# Tuning a nanobody against GrdX

The target is GrdX, from an unclassified Aminobacterium, possibly just one domain of it: MRILSNNPRVISAFSQAESIKGSASLVLEFARKYIHVGFVLFAHPLAGNARLCRNPYRSVVLDGPQNEVCARSVLWIDDAIERLSRGQFDSDIAKQDDYSFIDYDLLLSTIRLNIT

The starting binder is a 125-residue nanobody: QVQLVESGGGSVQAGGSLRLSCAASGNVRTVLMMGWFRQGPGKEREGVASINTLEGSTYYTDSVKGRFTISQDNAKNTIYLQMNSLKPEDTAMYFCAGGRKYTDSRLTLSDVDYWGRGTQVTVSS

Structure prediction before any mutation:
Amino acid sequence: MRILSNNPRVISAFSQAESIKGSASLVLEFARKYIHVGFVLFAHPLAGNARLCRNPYRSVVLDGPQNEVCARSVLWIDDAIERLSRGQFDSDIAKQDDYSFIDYDLLLSTIRLNIT
Amino acid sequence: QVQLVESGGGSVQAGGSLRLSCAASGNVRTVLMMGWFRQGPGKEREGVASINTLEGSTYYTDSVKGRFTISQDNAKNTIYLQMNSLKPEDTAMYFCAGGRKYTDSRLTLSDVDYWGRGTQVTVSS
Repeated sequence: MRILSNNPRVISAFSQAESIKGSASLVLEFARKYIHVGFVLFAHPLAGNARLCRNPYRSVVLDGPQNEVCARSVLWIDDAIERLSRGQFDSDIAKQDDYSFIDYDLLLSTIRLNIT
Repeated sequence: QVQLVESGGGSVQAGGSLRLSCAASGNVRTVLMMGWFRQGPGKEREGVASINTLEGSTYYTDSVKGRFTISQDNAKNTIYLQMNSLKPEDTAMYFCAGGRKYTDSRLTLSDVDYWGRGTQVTVSS
């Protein structure tokens, strides 16, 4: 299991997580690089909440690598990157801690649903 | 802030069984590892069993393997320790422990962020 994140809460809890310094879009671009060398997404990066596109924090969970490029993961990451490109992140400082927790909570749910 | 409350301790004869419970409250989503430690008279606190709350993977110290079973109920934020075939050497104060850092299955003493108050287990011959 490999985790990519710009979320300090995730980096603190998962010491092996790869910290991406930048936007949620940059996290997805890094995830796309891993997908093209055989890593597989646990879930669609925007699963769970229709307003997730506004959250400035993003965490992605990958499995593998495997020998073949996963077609589903390519479709999911490209869709997620495009959806984030069409909107703006919520930069309200008062909401940052809540957004960080929401991303963290969704990451835990994603891991739990895919482990068995 | 996470609070851990143990229950189920008591006195039992050798060969008997006990079930310990630990209920977590507060910011429980930050607790990624939970487990049980014990401390006998004049001894250092030692790890007994632990569970990864996300993956459900478990660890047991050698002296309890096959006799003790750790489990979780995530809906109740509770872990259990089923203690079978109890021996007088299992007599100790048992502490629930929680950690915020992800590990494979073993919760080590240095990784514990939260402690319960403990519950006494006494095994008589």

The site is mostly helical. It includes the target's S12 and A13 and a stretch bearing F101, Y104, D105, L108, S109, I111 and R112, with M1, F14 and I115 in loops. Residues are numbered sequentially along each chain, not by an antibody scheme.

Every structure and binding outcome here is predicted, and none is measured. Mutations are always in the nanobody, and each mutant is compared with the parent, the best design so far.

## 1. R29->V and E55->F

R29, in CDR1, lies against the target's F101, makes a salt bridge and a hydrogen bond with D105, and sits near the like-charged R112. E55, in CDR2, rests on the target's I115.

Predicted binding is weaker, and the parent stays. The mutant has no dependable docked structure. Valine cannot make arginine's polar contacts, which may matter, but either mutation could be responsible.

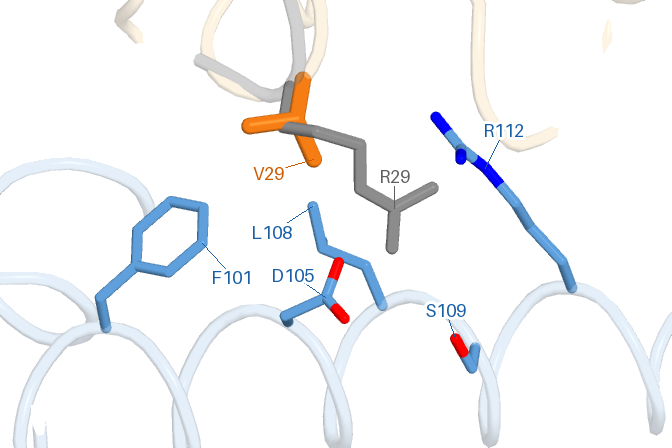
R29->V beside the target's F101, D105 and R112, with the old side chain gray, the new one orange and target residues blue. Here and below, any dashes link polar atoms that lie close in one sampled model; the text counts only contacts that most of the models share.

## 2. T30->Y and L32->M

In CDR1, T30 grazes the target's Y104, while L32 nestles against its F14 and L108.

Predicted affinity falls, so both are dropped. Again the placement is too uncertain to read. Tyrosine may be too bulky, or flexible methionine may fit the hydrophobic patch less snugly than leucine.

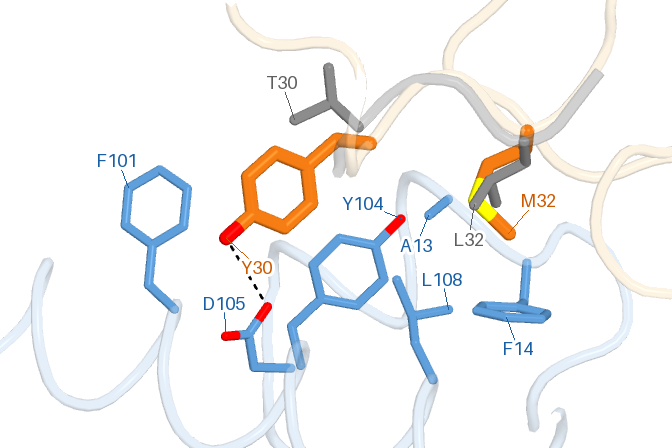
T30->Y and L32->M near the target's F14, Y104 and L108.

## 3. R29->N

This mutation shortens and neutralizes the side chain that pairs with the target's D105 and approaches R112.

Predicted binding is much stronger, and this mutant becomes the parent. N29 hydrogen-bonds to the target's D105 and R112, also reaches R112 through its backbone, and lies against L108. The binder's V31 and T53 gain hydrogen bonds to R112 too.

An amide both donates and accepts hydrogen bonds, so it can serve an acid and a base together. Removing the repulsion probably also lets the loops close around R112, outweighing the lost salt bridge.

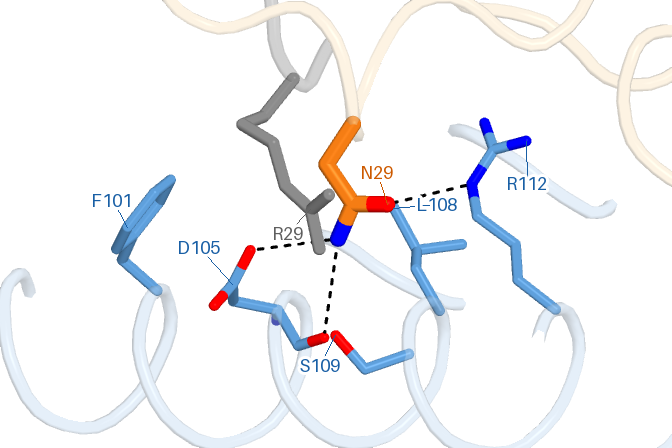
R29->N among the target's D105, L108 and R112.

## 4. N29->K and L32->E

N29 links the target's D105 and R112, and L32 covers its F14 and L108.

The pair is computed to be strongly unfavorable and is discarded. No convincing complex emerges. Both mutations are suspect: lysine returns positive charge to R112's neighborhood, and glutamate brings a charge to a greasy surface.

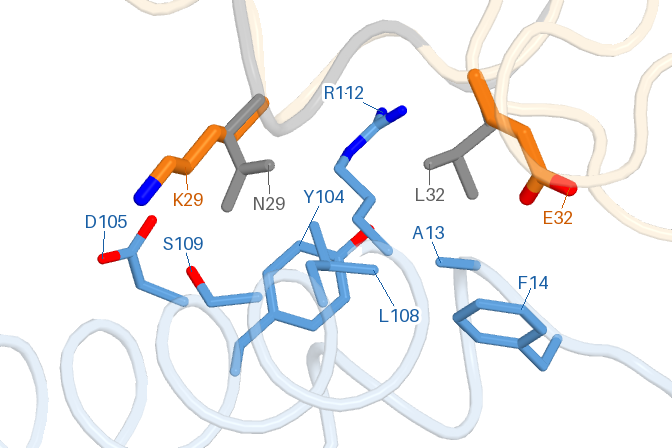
N29->K and L32->E, overlaid on the parent's pose, with the target's F14, D105, L108 and R112.

## 5. N29->R and Y102->R

Arginine returns in place of N29 and its hydrogen bonds. Y102, in CDR3, contacts the target's M1 and F14 and pairs backbone to backbone with A13.

Predicted affinity falls sharply, leaving the parent in place. The docking is unreliable. Undoing mutant 3 could explain much of the loss, so the cost of Y102->R is unknown.

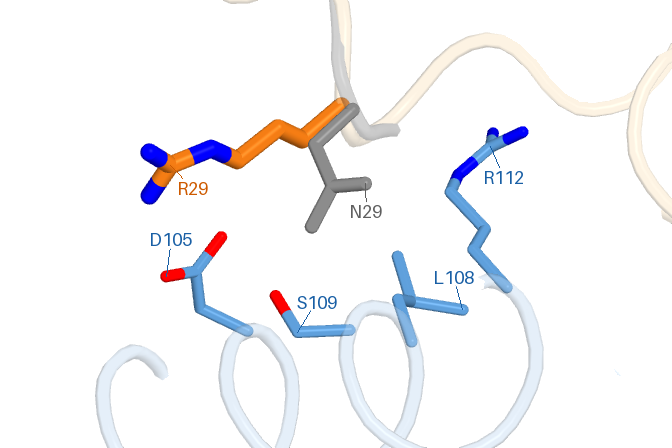
N29->R, overlaid on the parent's pose, near the target's D105 and R112.

## 6. R100->L and D104->N

Both residues are in CDR3. R100 only brushes the target's A13 and Y104, and the binder's D104 has no consistent partner.

Together they are predicted to strengthen binding, and both are carried forward. L100 brushes the same residues, and N104 still has no regular contact. The contacts do not explain the gain, though removing two charges might change how the loop sits.

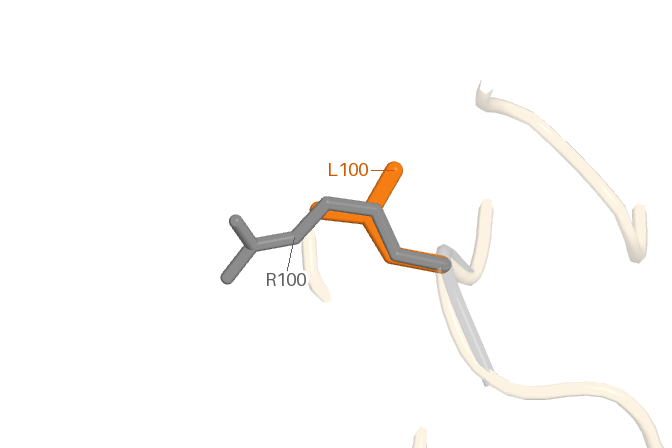
R100->L, with no target residue close enough to be drawn.

## 7. T30->I and V31->I

In this parent, T30 rests against the target's Y104, and V31 hydrogen-bonds to R112 through its backbone.

Predicted affinity rises, and both isoleucines join the parent. Each keeps its predecessor's contact. I30 plausibly offers the aromatic ring a better nonpolar surface, and I31 may help support the loop, but their contributions cannot be separated.

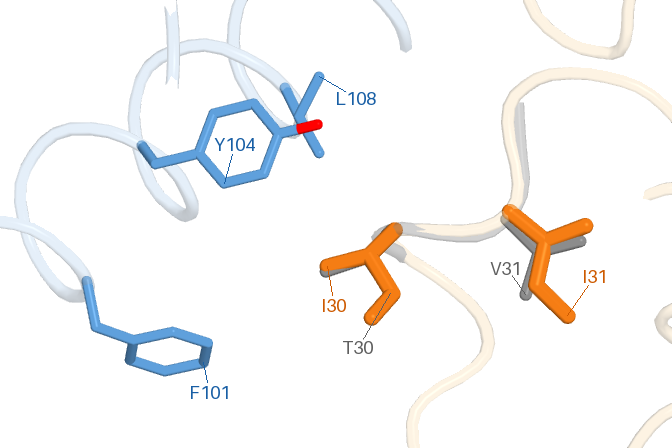
T30->I and V31->I near the target's F101, Y104 and L108.

## 8. T53->V and K101->R

T53, in CDR2, holds the target's R112 with both backbone and side chain. The binder's K101, in CDR3, skims the target's S12 and A13.

Predicted binding is much weaker, and neither is kept. The mutant cannot be placed with confidence. Valine has threonine's shape without its hydroxyl, so a lost hydrogen bond is a likely cause, although the bulkier arginine may contribute.

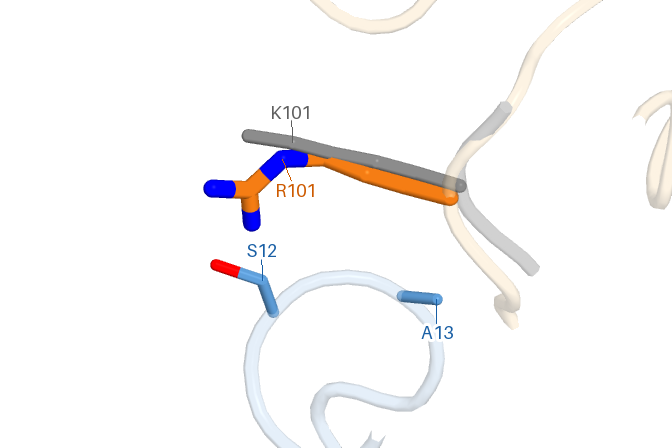
K101->R beside the target's S12 and A13.

## 9. L54->I and Y102->L

L54, in CDR2, fits against the target's F14, I111 and R112. Y102 covers its M1 and F14.

This combination is computed to be unfavorable, so the parent stands. I54 no longer reaches F14. L102 keeps F14 and the backbone bond to A13 but loses M1, and the binder's E55 leaves the target's I115. Reduced hydrophobic coverage probably accounts for the decline.

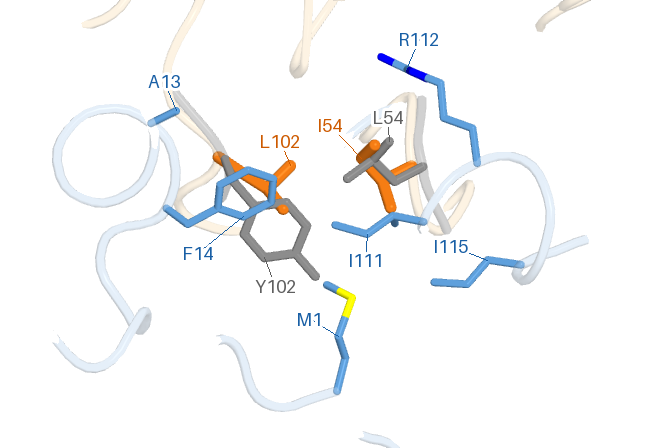
L54->I and Y102->L with the target's M1, F14, I111 and R112.

## 10. N29->Y and L100->P

N29 bridges the target's D105 and R112, whereas L100 has only a glancing contact with its A13 and Y104.

These mutations are predicted to weaken binding greatly and are set aside. There is no trustworthy structure to inspect. Tyrosine is probably too large to reproduce asparagine's bonds, and proline could distort CDR3.

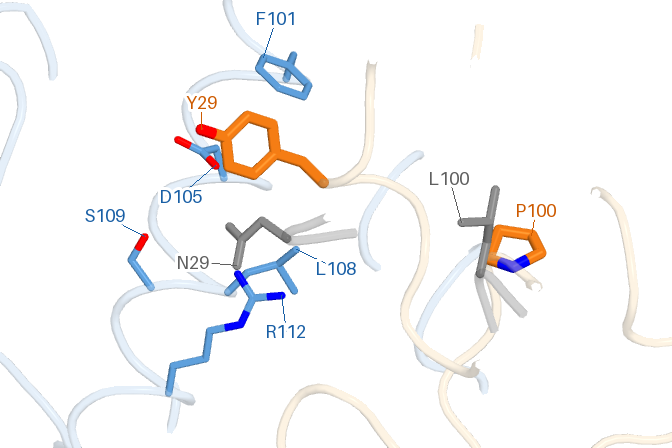
N29->Y and L100->P, shown with the target's D105, L108 and R112.

## 11. N29->R and I30->T

Both positions revert to their starting residues, replacing the amide at the target's D105 and R112 and the isoleucine on its Y104.

Predicted affinity drops steeply, and the parent is retained. The model finds no assured binding mode. The loss is consistent with mutant 3, and suggests that the other adopted mutations cannot make up for these reversions.

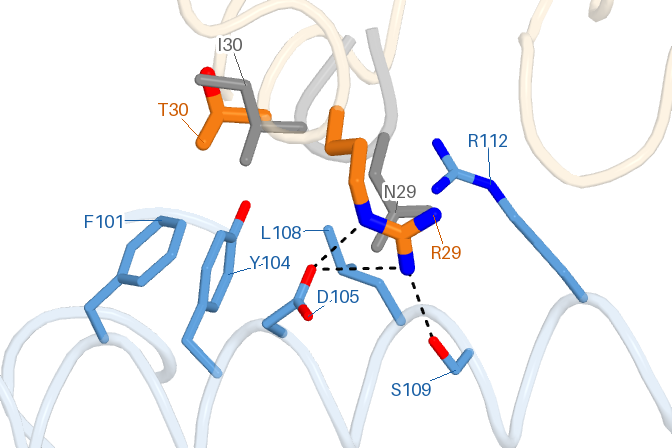
N29->R and I30->T near the target's Y104, D105 and R112.

## 12. N27->G and L32->P

N27, in CDR1, makes marginal contact with the target's F101. L32 sits on its F14 and L108.

Predicted binding is far weaker, so neither goes forward. G27 remains marginal, and P32 keeps L108 but loses F14. The binder's V28, N29 and I30 now lean on the target's F101, D105 and S109 respectively, while N29 loses L108 and its hydrogen bonds to R112.

Glycine loosens a backbone and proline constrains it, so CDR1 has probably changed shape. Its new contacts seem a poor exchange for the grip on R112.

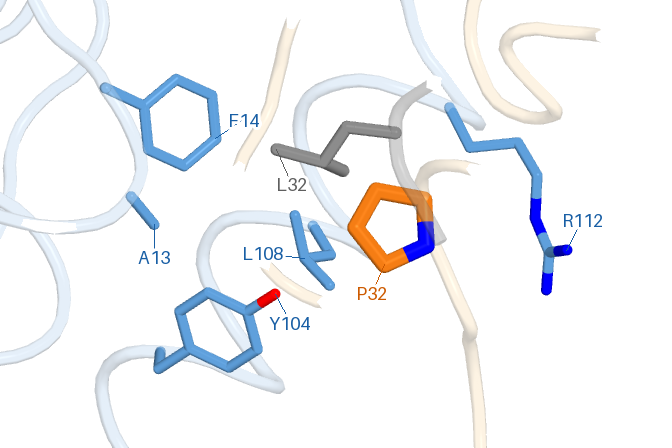
L32->P beside the target's F14, L108 and R112.

## 13. I30->V and Y102->S

I30 lies on the target's Y104, and Y102 spans its M1 and F14.

Predicted affinity falls, and the parent is unchanged. V30 touches the target's Y104 and L108, and N29 gains a hydrogen bond to S109. S102 keeps A13 and F14 but misses M1, while E55 again loses I115. The resemblance to mutant 9 points toward the missing tyrosine without clearing valine.

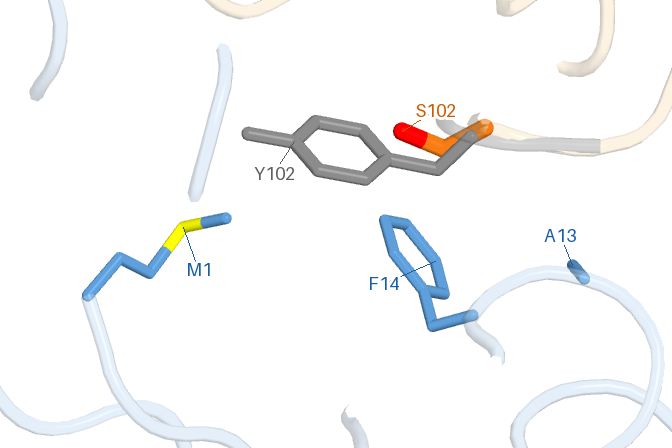
Y102->S with the target's M1, A13 and F14.

## 14. N29->G and I31->V

N29 and the backbone of I31 both hydrogen-bond to the target's R112, and N29 also engages D105.

The change is computed to be highly unfavorable and is not adopted. Its pose is too doubtful to interpret. Valine at 31 supported the R112 bond in earlier parents, so glycine, with no side chain to offer, is the likelier cause.

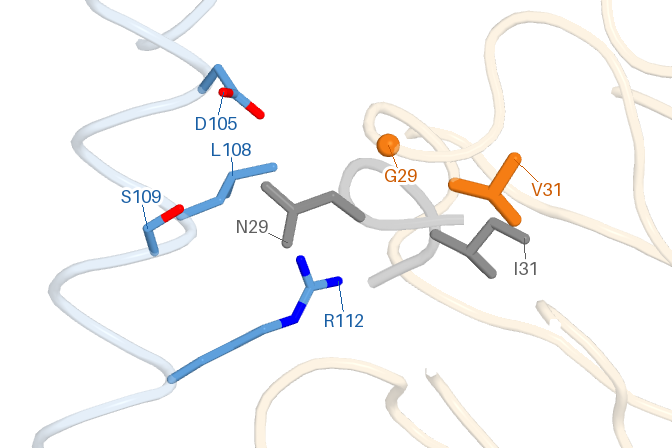
N29->G and I31->V, shown with the target's D105, L108 and R112.

## 15. V28->I and Y102->L

V28, in CDR1, just reaches the target's R112. Y102 contacts its M1, A13 and F14.

Predicted binding is weaker, and the parent remains. I28 is as peripheral as valine. L102 keeps A13 and F14, but the M1 contact goes, as does E55's contact with I115. This recurring pattern suggests that tyrosine's ring both reaches M1 and helps position the binder, though it is never mutated alone.

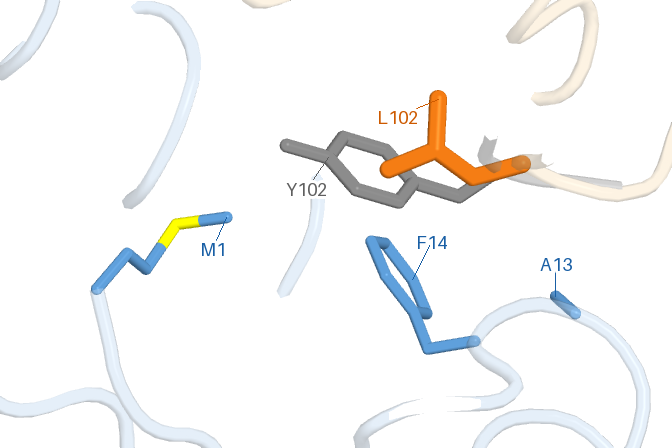
Y102->L beside the target's M1, A13 and F14.

## What GrdX wants from a binder

The best design is mutant 7, carrying R29->N, T30->I, V31->I, R100->L and D104->N. Its predicted binding is much stronger than the starting nanobody's, though its modelled interface is only moderately confident.

Its sequence is: QVQLVESGGGSVQAGGSLRLSCAASGNVNIILMMGWFRQGPGKEREGVASINTLEGSTYYTDSVKGRFTISQDNAKNTIYLQMNSLKPEDTAMYFCAGGLKYTNSRLTLSDVDYWGRGTQVTVSS

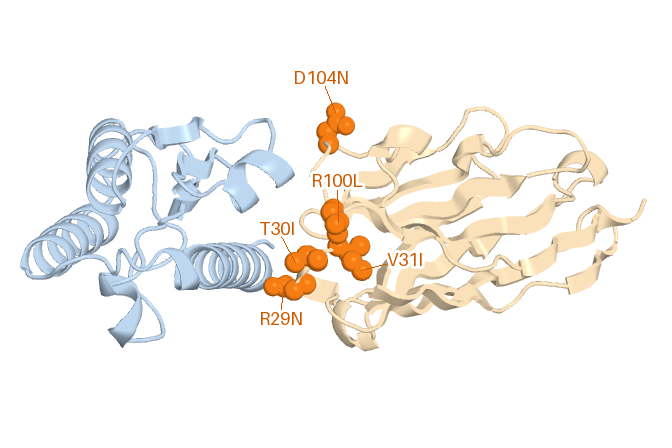
The whole final complex, with the target pale blue, the binder pale orange and side chains that differ from the start as orange spheres.

The predictions favor neutral hydrogen-bonding groups around the target's R112. Asparagine at binder position 29, which also engages D105, has the clearest support. The backbone at 31 and threonine at 53 complete this network.

Around it, they favor hydrophobic packing: isoleucine at 30 on the target's Y104, leucine at 32 on F14 and L108, and leucine at 54 on F14 and I111. Tyrosine at 102 covers the target's M1 and F14, while its backbone bonds to A13.

They argue against positive charge near the target's R112, losing the amide at 29 or the hydroxyl at 53, charge or proline at 32, and a smaller side chain at 102. Most of these cautions come from paired mutations, so they are less certain than the preference for asparagine over arginine at 29.